Q: The target is the flagellar FliJ protein: MKKSDRIKTLVELKAEQEKNALKGLGIYQRKLTELENQVESLKSYRNEYQESFNQLGRDGIKISQVLEFKSFIDKLDQAIEGQEHAMCLCKEELMQKRKMWESIHHKTNGLQKVLDSTIAVETQLKSRKEQSEMDERASRLGRNSKDGI

The starting binder is a nanobody, numbered sequentially along its chain: QVQLQESGGGLVQAGGSLRLSCATSTHDDLIAYMAWFRQAPGKEREFVAVLNLPRGKTDYANSVKNRFTISRDNAKNTVYLQMNSLKPEDTAVYYCAAKTALYIYNPDLDSYNWGQGTQVTVSS

Predicted structure:
């Protein structure tokens, strides 16, 4: 088994680890995007609800409507706070997953460079051997030609 | 999780009327839109009507405009679809759907919470 064959096996194992780490990173990236969209949706909805209430207040309003509005806004604010907290936790996890992937990626690249240089050395040695064998065969043919008439 | 229960479907002759009801099993906290969709045999689920709950705005599919009315009972967690001048092509399973404020950004049908559906059959 050539040295390059052994190194190639290690590179393939590391590339698989890198691929799995990248899949994990992708999952957290998609989760973060969804959380960001949800926070934006809740905030936009809150603004619309506030504006609707402001319009109603200009036309005279019952105390029961004010209390109902305040209760609902409190629920919205609690939901926004909860989603913002989930988003922060997701950002922290994404950062850790990215650092892990970057570490694996760097090691894979290092092994790939070792593989490439090992193949280059083996290819050069094979070419030198083949040239030496052709030179020796030509020399033998030349001796046999001199003996022929 | 918003749970929805439709009622009011049945068999009616062309030109007749039906009123569908959709009750939510939870308080309607954070529900942004209530909508009706329908699905005829062999066809894709299609939009019928939508109510923006905070603003009270409605919108309708062209095929049902001026015949169907979506409304809400302010005292109840119930949304209605009043269907007038029914045609055989209105025959379908009608679904109530709700979209919470979390998912206003998402146009996909999967972002709605769906009821089980109620059959409406309009005979010619």
């Amino acid at each position: 088994m050539k040295k390059s064959d052994r190194i190639k096996t290690l590179v393939e194992l590391k590339a698989e680890q890198e691929k799995n780490a990248l899949k994990g990173l992708g999952i957290y990236q998609r989760k973060l995007t969804e959380l960001e969209n949800q926070v934006e949706s809740l905030k936009s909805y809150r603004n619309e609800y506030q504006e609707s209430f402001n319009q109603l207040g200009r036309d005279g309003i019952k105390i029961s409507q004010v209390l109902e509005f305040k209760s609902f806004i409190d629920k919205l604010d609690q939901a926004i706070e909860g989603q913002e907290h989930a988003m922060c936790l997701c950002k922290e996890e994404l950062m850790q997953k990215r650092k892990m992937w970057e570490s694996i990626h760097h090691k894979t690249n290092g092994l790939q460079k070792v593989l490439d240089s090992t193949i280059a050395v083996e290819t050069q040695l094979k070419s030198r051997k083949e040239q030496s064998e052709m030179d020796e065969r030509a020399s033998r043919l030349g001796r046999n030609s001199k003996d022929g008439i | 999780q918003v749970q929805l229960q439709e009622s009011g479907g049945g068999l009616v002759q062309a030109g007749g009327s039906l009123r569908l009801s959709c009750a939510t099993s939870t308080h309607d906290d954070l529900i942004a839109y209530m909508a009706w969709f329908r699905q005829a045999p062999g066809k894709e689920r299609e939009f019928v009507a939508v109510l923006n709950l905070p603003r009270g705005k409605t919108d309708y599919a062209n095929s049902v405009k001026n015949r169907f009315t979506i409304s809400r009972d302010n005292a109840k967690n119930t949304v209605y679809l009043q269907m007038n001048s029914l045609k055989p092509e209105d025959t379908a399973v009608y679904y109530c759907a709700a979209k919470t404020a979390l998912y206003i950004y998402n146009p996909d049908l999967d972002s709605y919470n769906w009821g089980q559906g109620t059959q409406v059959t309009v005979s010619s």

A: Every structure and outcome discussed here is computed, and none comes from measurement.

Q: Suppose L30I/P54Y were present. Would this nanobody become a poorer binder?

A: Yes, a far poorer one is predicted. In the parent sequence, the best design so far, binder Leu30 in CDR1 rests against target Phe72 and Leu76, and binder Pro54 in CDR2 against target Tyr45 and Tyr49. The variant cannot be placed reliably on the target, and this step cannot separate the two mutations.

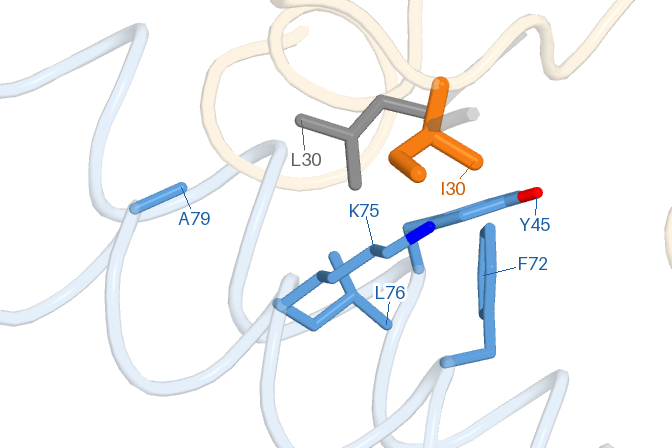
L30I is overlaid on the parent's pose near target Phe72 and Leu76, with the old side chain gray, the new one orange and target residues blue. These views use one predicted model apiece and draw its polar contacts as dashes; the discussion ignores those that don't recur across predictions.

Q: Might the L102N variant be expected to bind more poorly?

A: Yes, much poorer binding is expected. Binder Leu102 in CDR3 sits against target Gln38, Leu42 and Gln83, and with asparagine no convincing complex emerges. Despite the glutamines, this patch seems to need a hydrophobic partner.

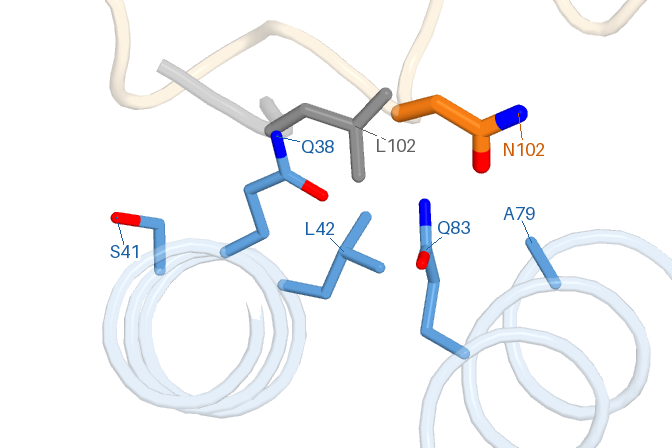
L102N is shown with target Gln38, Leu42 and Gln83.

Q: How's binding affected by D29A?

A: It isn't, really, in the prediction. Neither aspartate nor alanine at this CDR1 position keeps in contact with the target. Elsewhere, binder Asn52 and Arg55 gain hydrogen bonds to target Tyr45 and Ser52 respectively, while binder Ala101 loses contact with that tyrosine. The charge looks dispensable, but the mutation is not carried forward.

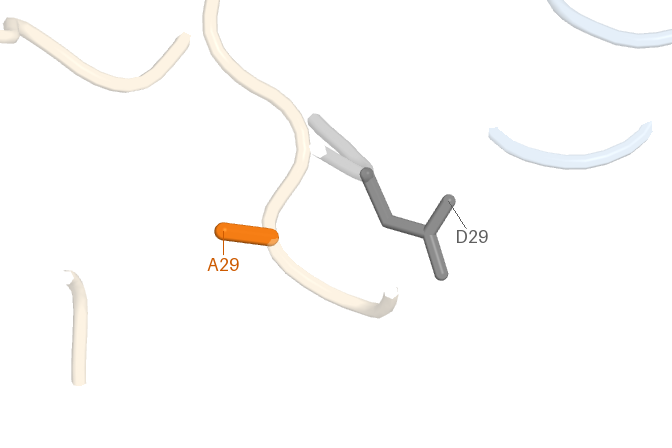
D29A is shown with the parent overlaid on the new pose and no target residue close enough to draw.

Q: Would the nanobody bind better or worse after D29Y?

A: Worse, according to the prediction. Binder Asp29 has no lasting contact to lose, and the variant's placement is uncertain, so contacts don't explain this. Since alanine is tolerated, bulk may be the problem.

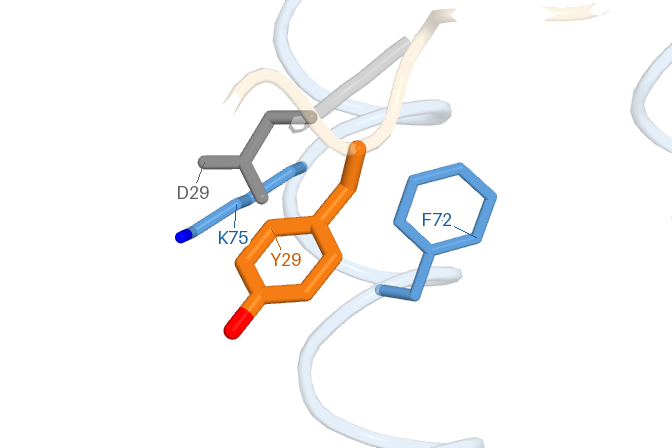
D29Y is shown with target Phe72 and Lys75.

Q: Is the D29L/A101P variant expected to keep, gain or lose binding?

A: It is expected to lose a great deal. Binder Ala101 in CDR3 touches target Tyr45, whereas binder Asp29 has no regular partner, and the variant has no dependable binding arrangement. Proline might distort the CDR3 backbone, though the larger side chain at position 29 could also contribute.

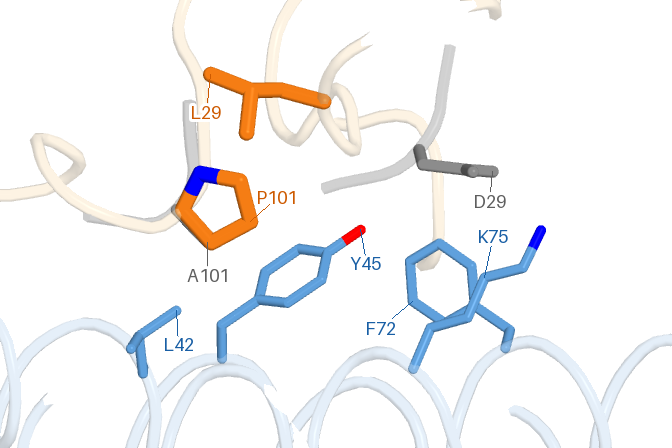
D29L/A101P is shown with target Leu42, Tyr45, Phe72 and Lys75.

Q: Suppose the next step introduced L102G. Would that make a poorer binder?

A: Yes, a far poorer one, as modelled. Glycine removes the side chain that meets target Gln38, Leu42 and Gln83, and the binder's placement becomes unclear. Together with the asparagine result, this suggests that the site needs substantial nonpolar surface.

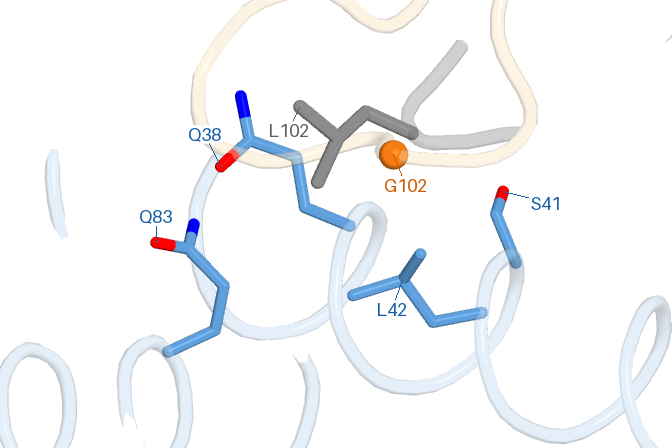
L102G is overlaid on the parent's pose near target Gln38, Leu42 and Gln83.

Q: Might L30N be expected to weaken binding?

A: Yes, far weaker binding is expected. Binder Leu30 lies against the hydrophobic target residues Phe72 and Leu76, while the variant yields no trustworthy complex. A polar amide probably gives up water there without gaining hydrogen bonds in return.

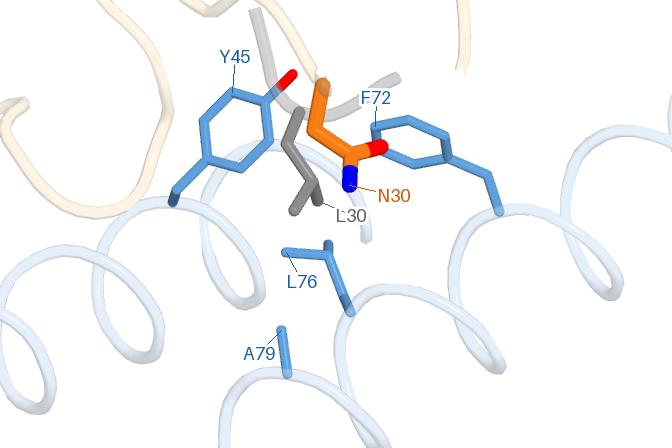
L30N is overlaid on the parent's pose near target Phe72 and Leu76.

Q: How's binding affected by A101V?

A: Negatively, in the prediction. Binder Ala101 fits against target Tyr45, but with valine the docking is uncertain. There may be too little room for a branched side chain, which would also fit the loss in the proline-containing variant.

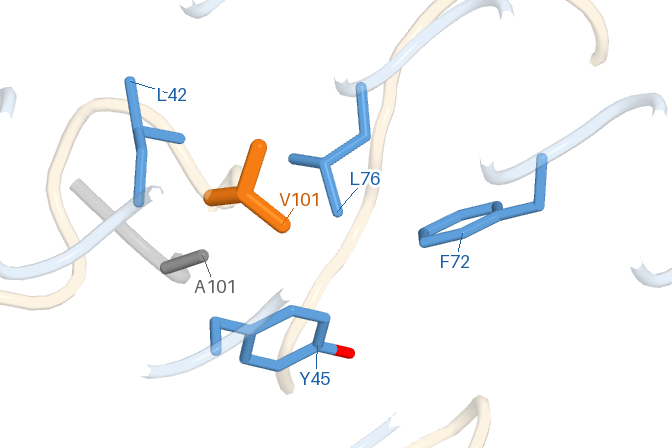
A101V is shown with target Leu42, Tyr45, Phe72 and Leu76.

Q: Would binding be better or worse after P54D?

A: Much worse, as computed. Binder Pro54 lies against the rings of target Tyr45 and Tyr49, and aspartate leaves no clear bound arrangement. Proline offers a compact nonpolar surface and restrains its loop, and a flexible, charged residue probably sacrifices both.

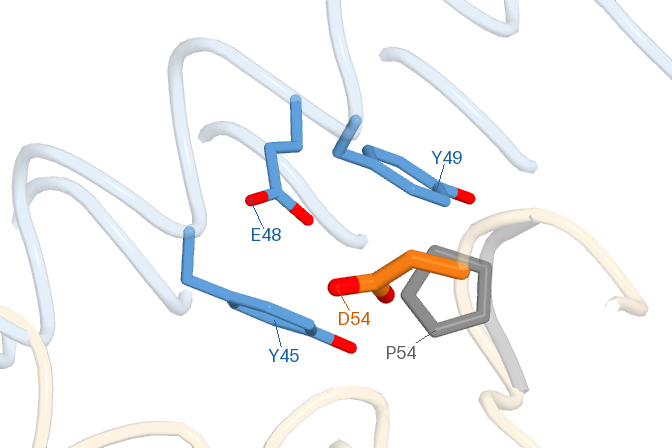
P54D is overlaid on the parent's pose near target Tyr45, Glu48 and Tyr49.

Q: Is P54W expected to keep, gain or lose binding?

A: It is predicted to lose binding, though less than P54D. Tryptophan could in principle cover the same target tyrosines, but the variant cannot be positioned with confidence. Every replacement at binder position 54, including tyrosine in the double mutant, accompanies a loss, suggesting that proline's shape matters.

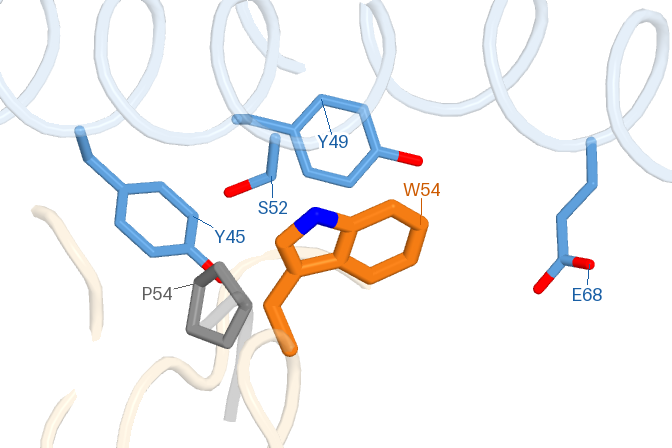
P54W is shown with target Tyr45, Tyr49, Ser52 and Glu68.

Q: Suppose I104E were present. Would the nanobody become a poorer binder?

A: Yes, a much poorer one is predicted. Binder Ile104 in CDR3 leans on target Tyr45, and no reliable complex appears with glutamate. A negative charge may be unwelcome against that ring and near target Glu48.

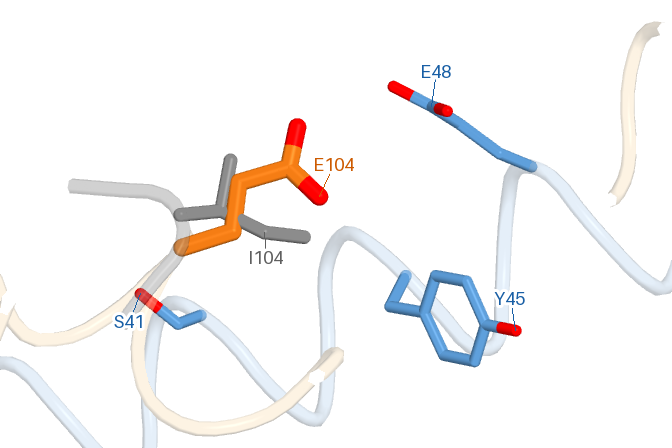
I104E is overlaid on the parent's pose near target Ser41, Tyr45 and Glu48.

Q: Might the L30V variant bind more poorly?

A: Yes, poorer binding is expected, though the loss is smaller than with asparagine. Its placement is uncertain, but valine, while still hydrophobic, may not reach target Phe72 and Leu76 as leucine does. Branching beside the backbone might also hurt, a feature shared by isoleucine in the first step.

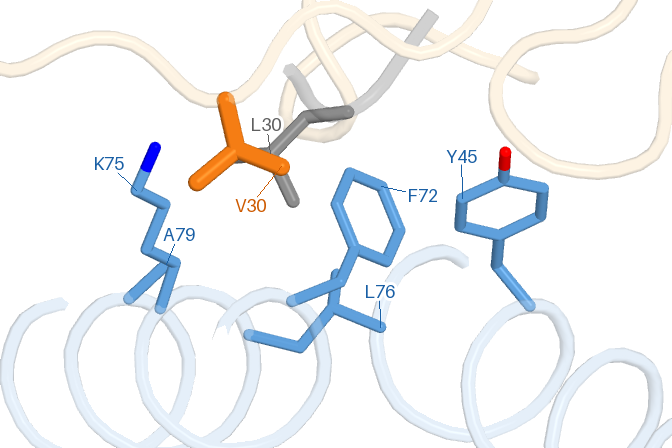
L30V is shown with target Phe72, Lys75 and Leu76.

Q: How's binding affected by L102F?

A: Positively, according to the prediction. Binder Phe102 keeps leucine's contacts with target Gln38, Leu42 and Gln83 and also reaches target Ala79. The larger nonpolar ring appears to fill a patch that asparagine and glycine serve poorly. L102F joins the parent sequence.

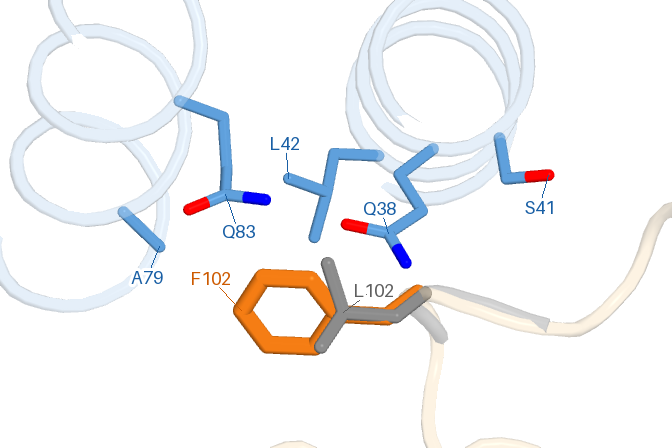
L102F is shown with target Gln38, Leu42, Ala79 and Gln83.

Q: Would this new parent bind better or worse after Y33L?

A: Better, as modelled. Neither residue at this CDR1 position consistently touches the target, so the effect is probably indirect, perhaps through loop positioning. Binder Arg55 now meets target Tyr49, binder Phe102 gains a backbone hydrogen bond to target Ser41, and binder Tyr103 hydrogen-bonds to target Glu34. Meanwhile, binder Tyr105 loses contact with target Asn37 and Gln38. Y33L is carried forward.

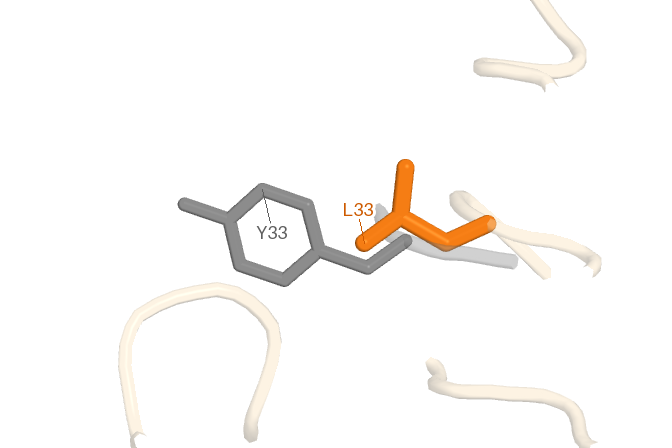
Y33L is shown with no target residue close enough to draw.

Q: Is N52D/I104V expected to keep, gain or lose binding?

A: It is expected to gain. In CDR2, binder Asp52 retains asparagine's hydrogen bond to target Tyr45 and now also nestles against it. Binder Val104 still touches that tyrosine and adds a backbone hydrogen bond to target Ser41. The smaller valine may let CDR3 settle closer, but neither mutation can be credited alone. Both enter the parent sequence.

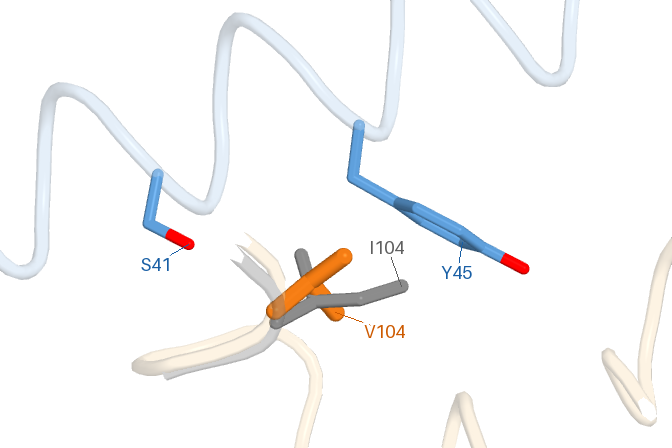
I104V is shown with target Ser41 and Tyr45.

Q: Suppose V104A were present. Would that make a poorer binder?

A: No, it is predicted to be about as good as before. Binder Ala104 keeps the backbone hydrogen bond to target Ser41 but loses contact with target Tyr45. Binder Ala101 gains contact with that ring, perhaps compensating. The parent sequence keeps valine.

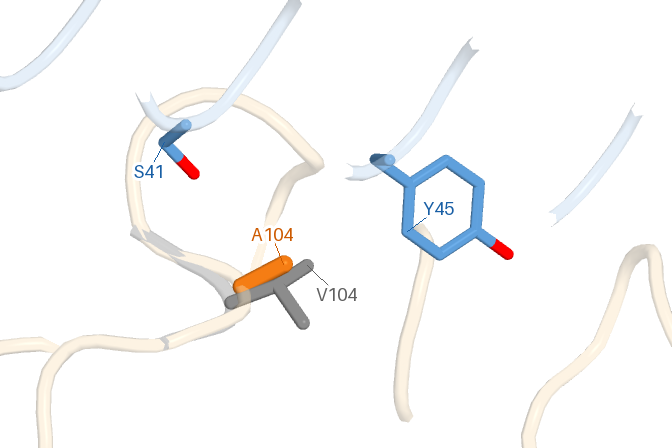
V104A is shown with target Ser41 and Tyr45.

Q: Which design is best overall?

A: The one carrying Y33L/N52D/L102F/I104V. It is predicted to bind far better than the starting nanobody, and its interface is modelled with confidence. Its sequence is: QVQLQESGGGLVQAGGSLRLSCATSTHDDLIALMAWFRQAPGKEREFVAVLDLPRGKTDYANSVKNRFTISRDNAKNTVYLQMNSLKPEDTAVYYCAAKTAFYVYNPDLDSYNWGQGTQVTVSS

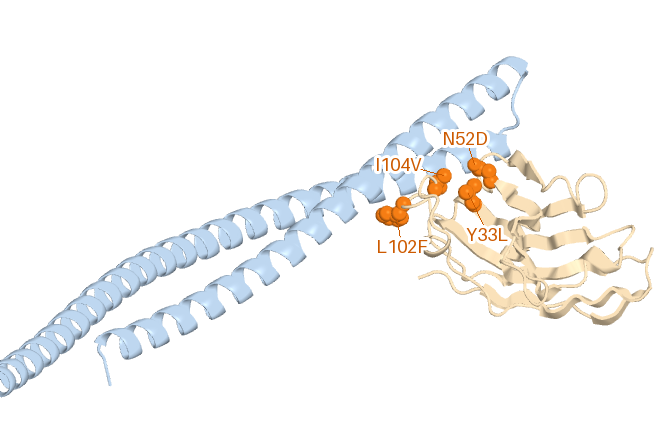
The whole final complex shows the target in pale blue and the binder in pale orange, with the Y33L/N52D/L102F/I104V side chains as orange spheres.

Q: What does this target want from a binder?

A: The predictions favor well-fitted nonpolar side chains against its helices. They favor leucine at binder position 30, against target Phe72 and Leu76, and proline at 54, against target Tyr45, Tyr49 and Phe72. Binder position 102 does best with phenylalanine, spanning target Gln38, Leu42, Ala79 and Gln83.

Target Tyr45 is central, also meeting binder Ala32, Asp52, Val104 and Tyr105, while target Ser41 takes backbone hydrogen bonds from CDR3. Small, uncharged side chains suit this part of the binder: alanine at 101, and valine or alanine at 104. Binder Asp52 is supported only as a pair with Val104, and binder Leu33 seems to help indirectly.

Polar contacts complete the modelled interface, although no step tests them directly. Binder Asp28 and Arg55 form salt bridges with target Lys75 and Glu48 respectively, and binder Tyr103 hydrogen-bonds to target Glu34 and Gln38.

On the binder, the predictions argue against polar or shorter residues at 30 and 102, replacing Pro54, a negative charge at 104, and extra bulk at 29 or 101.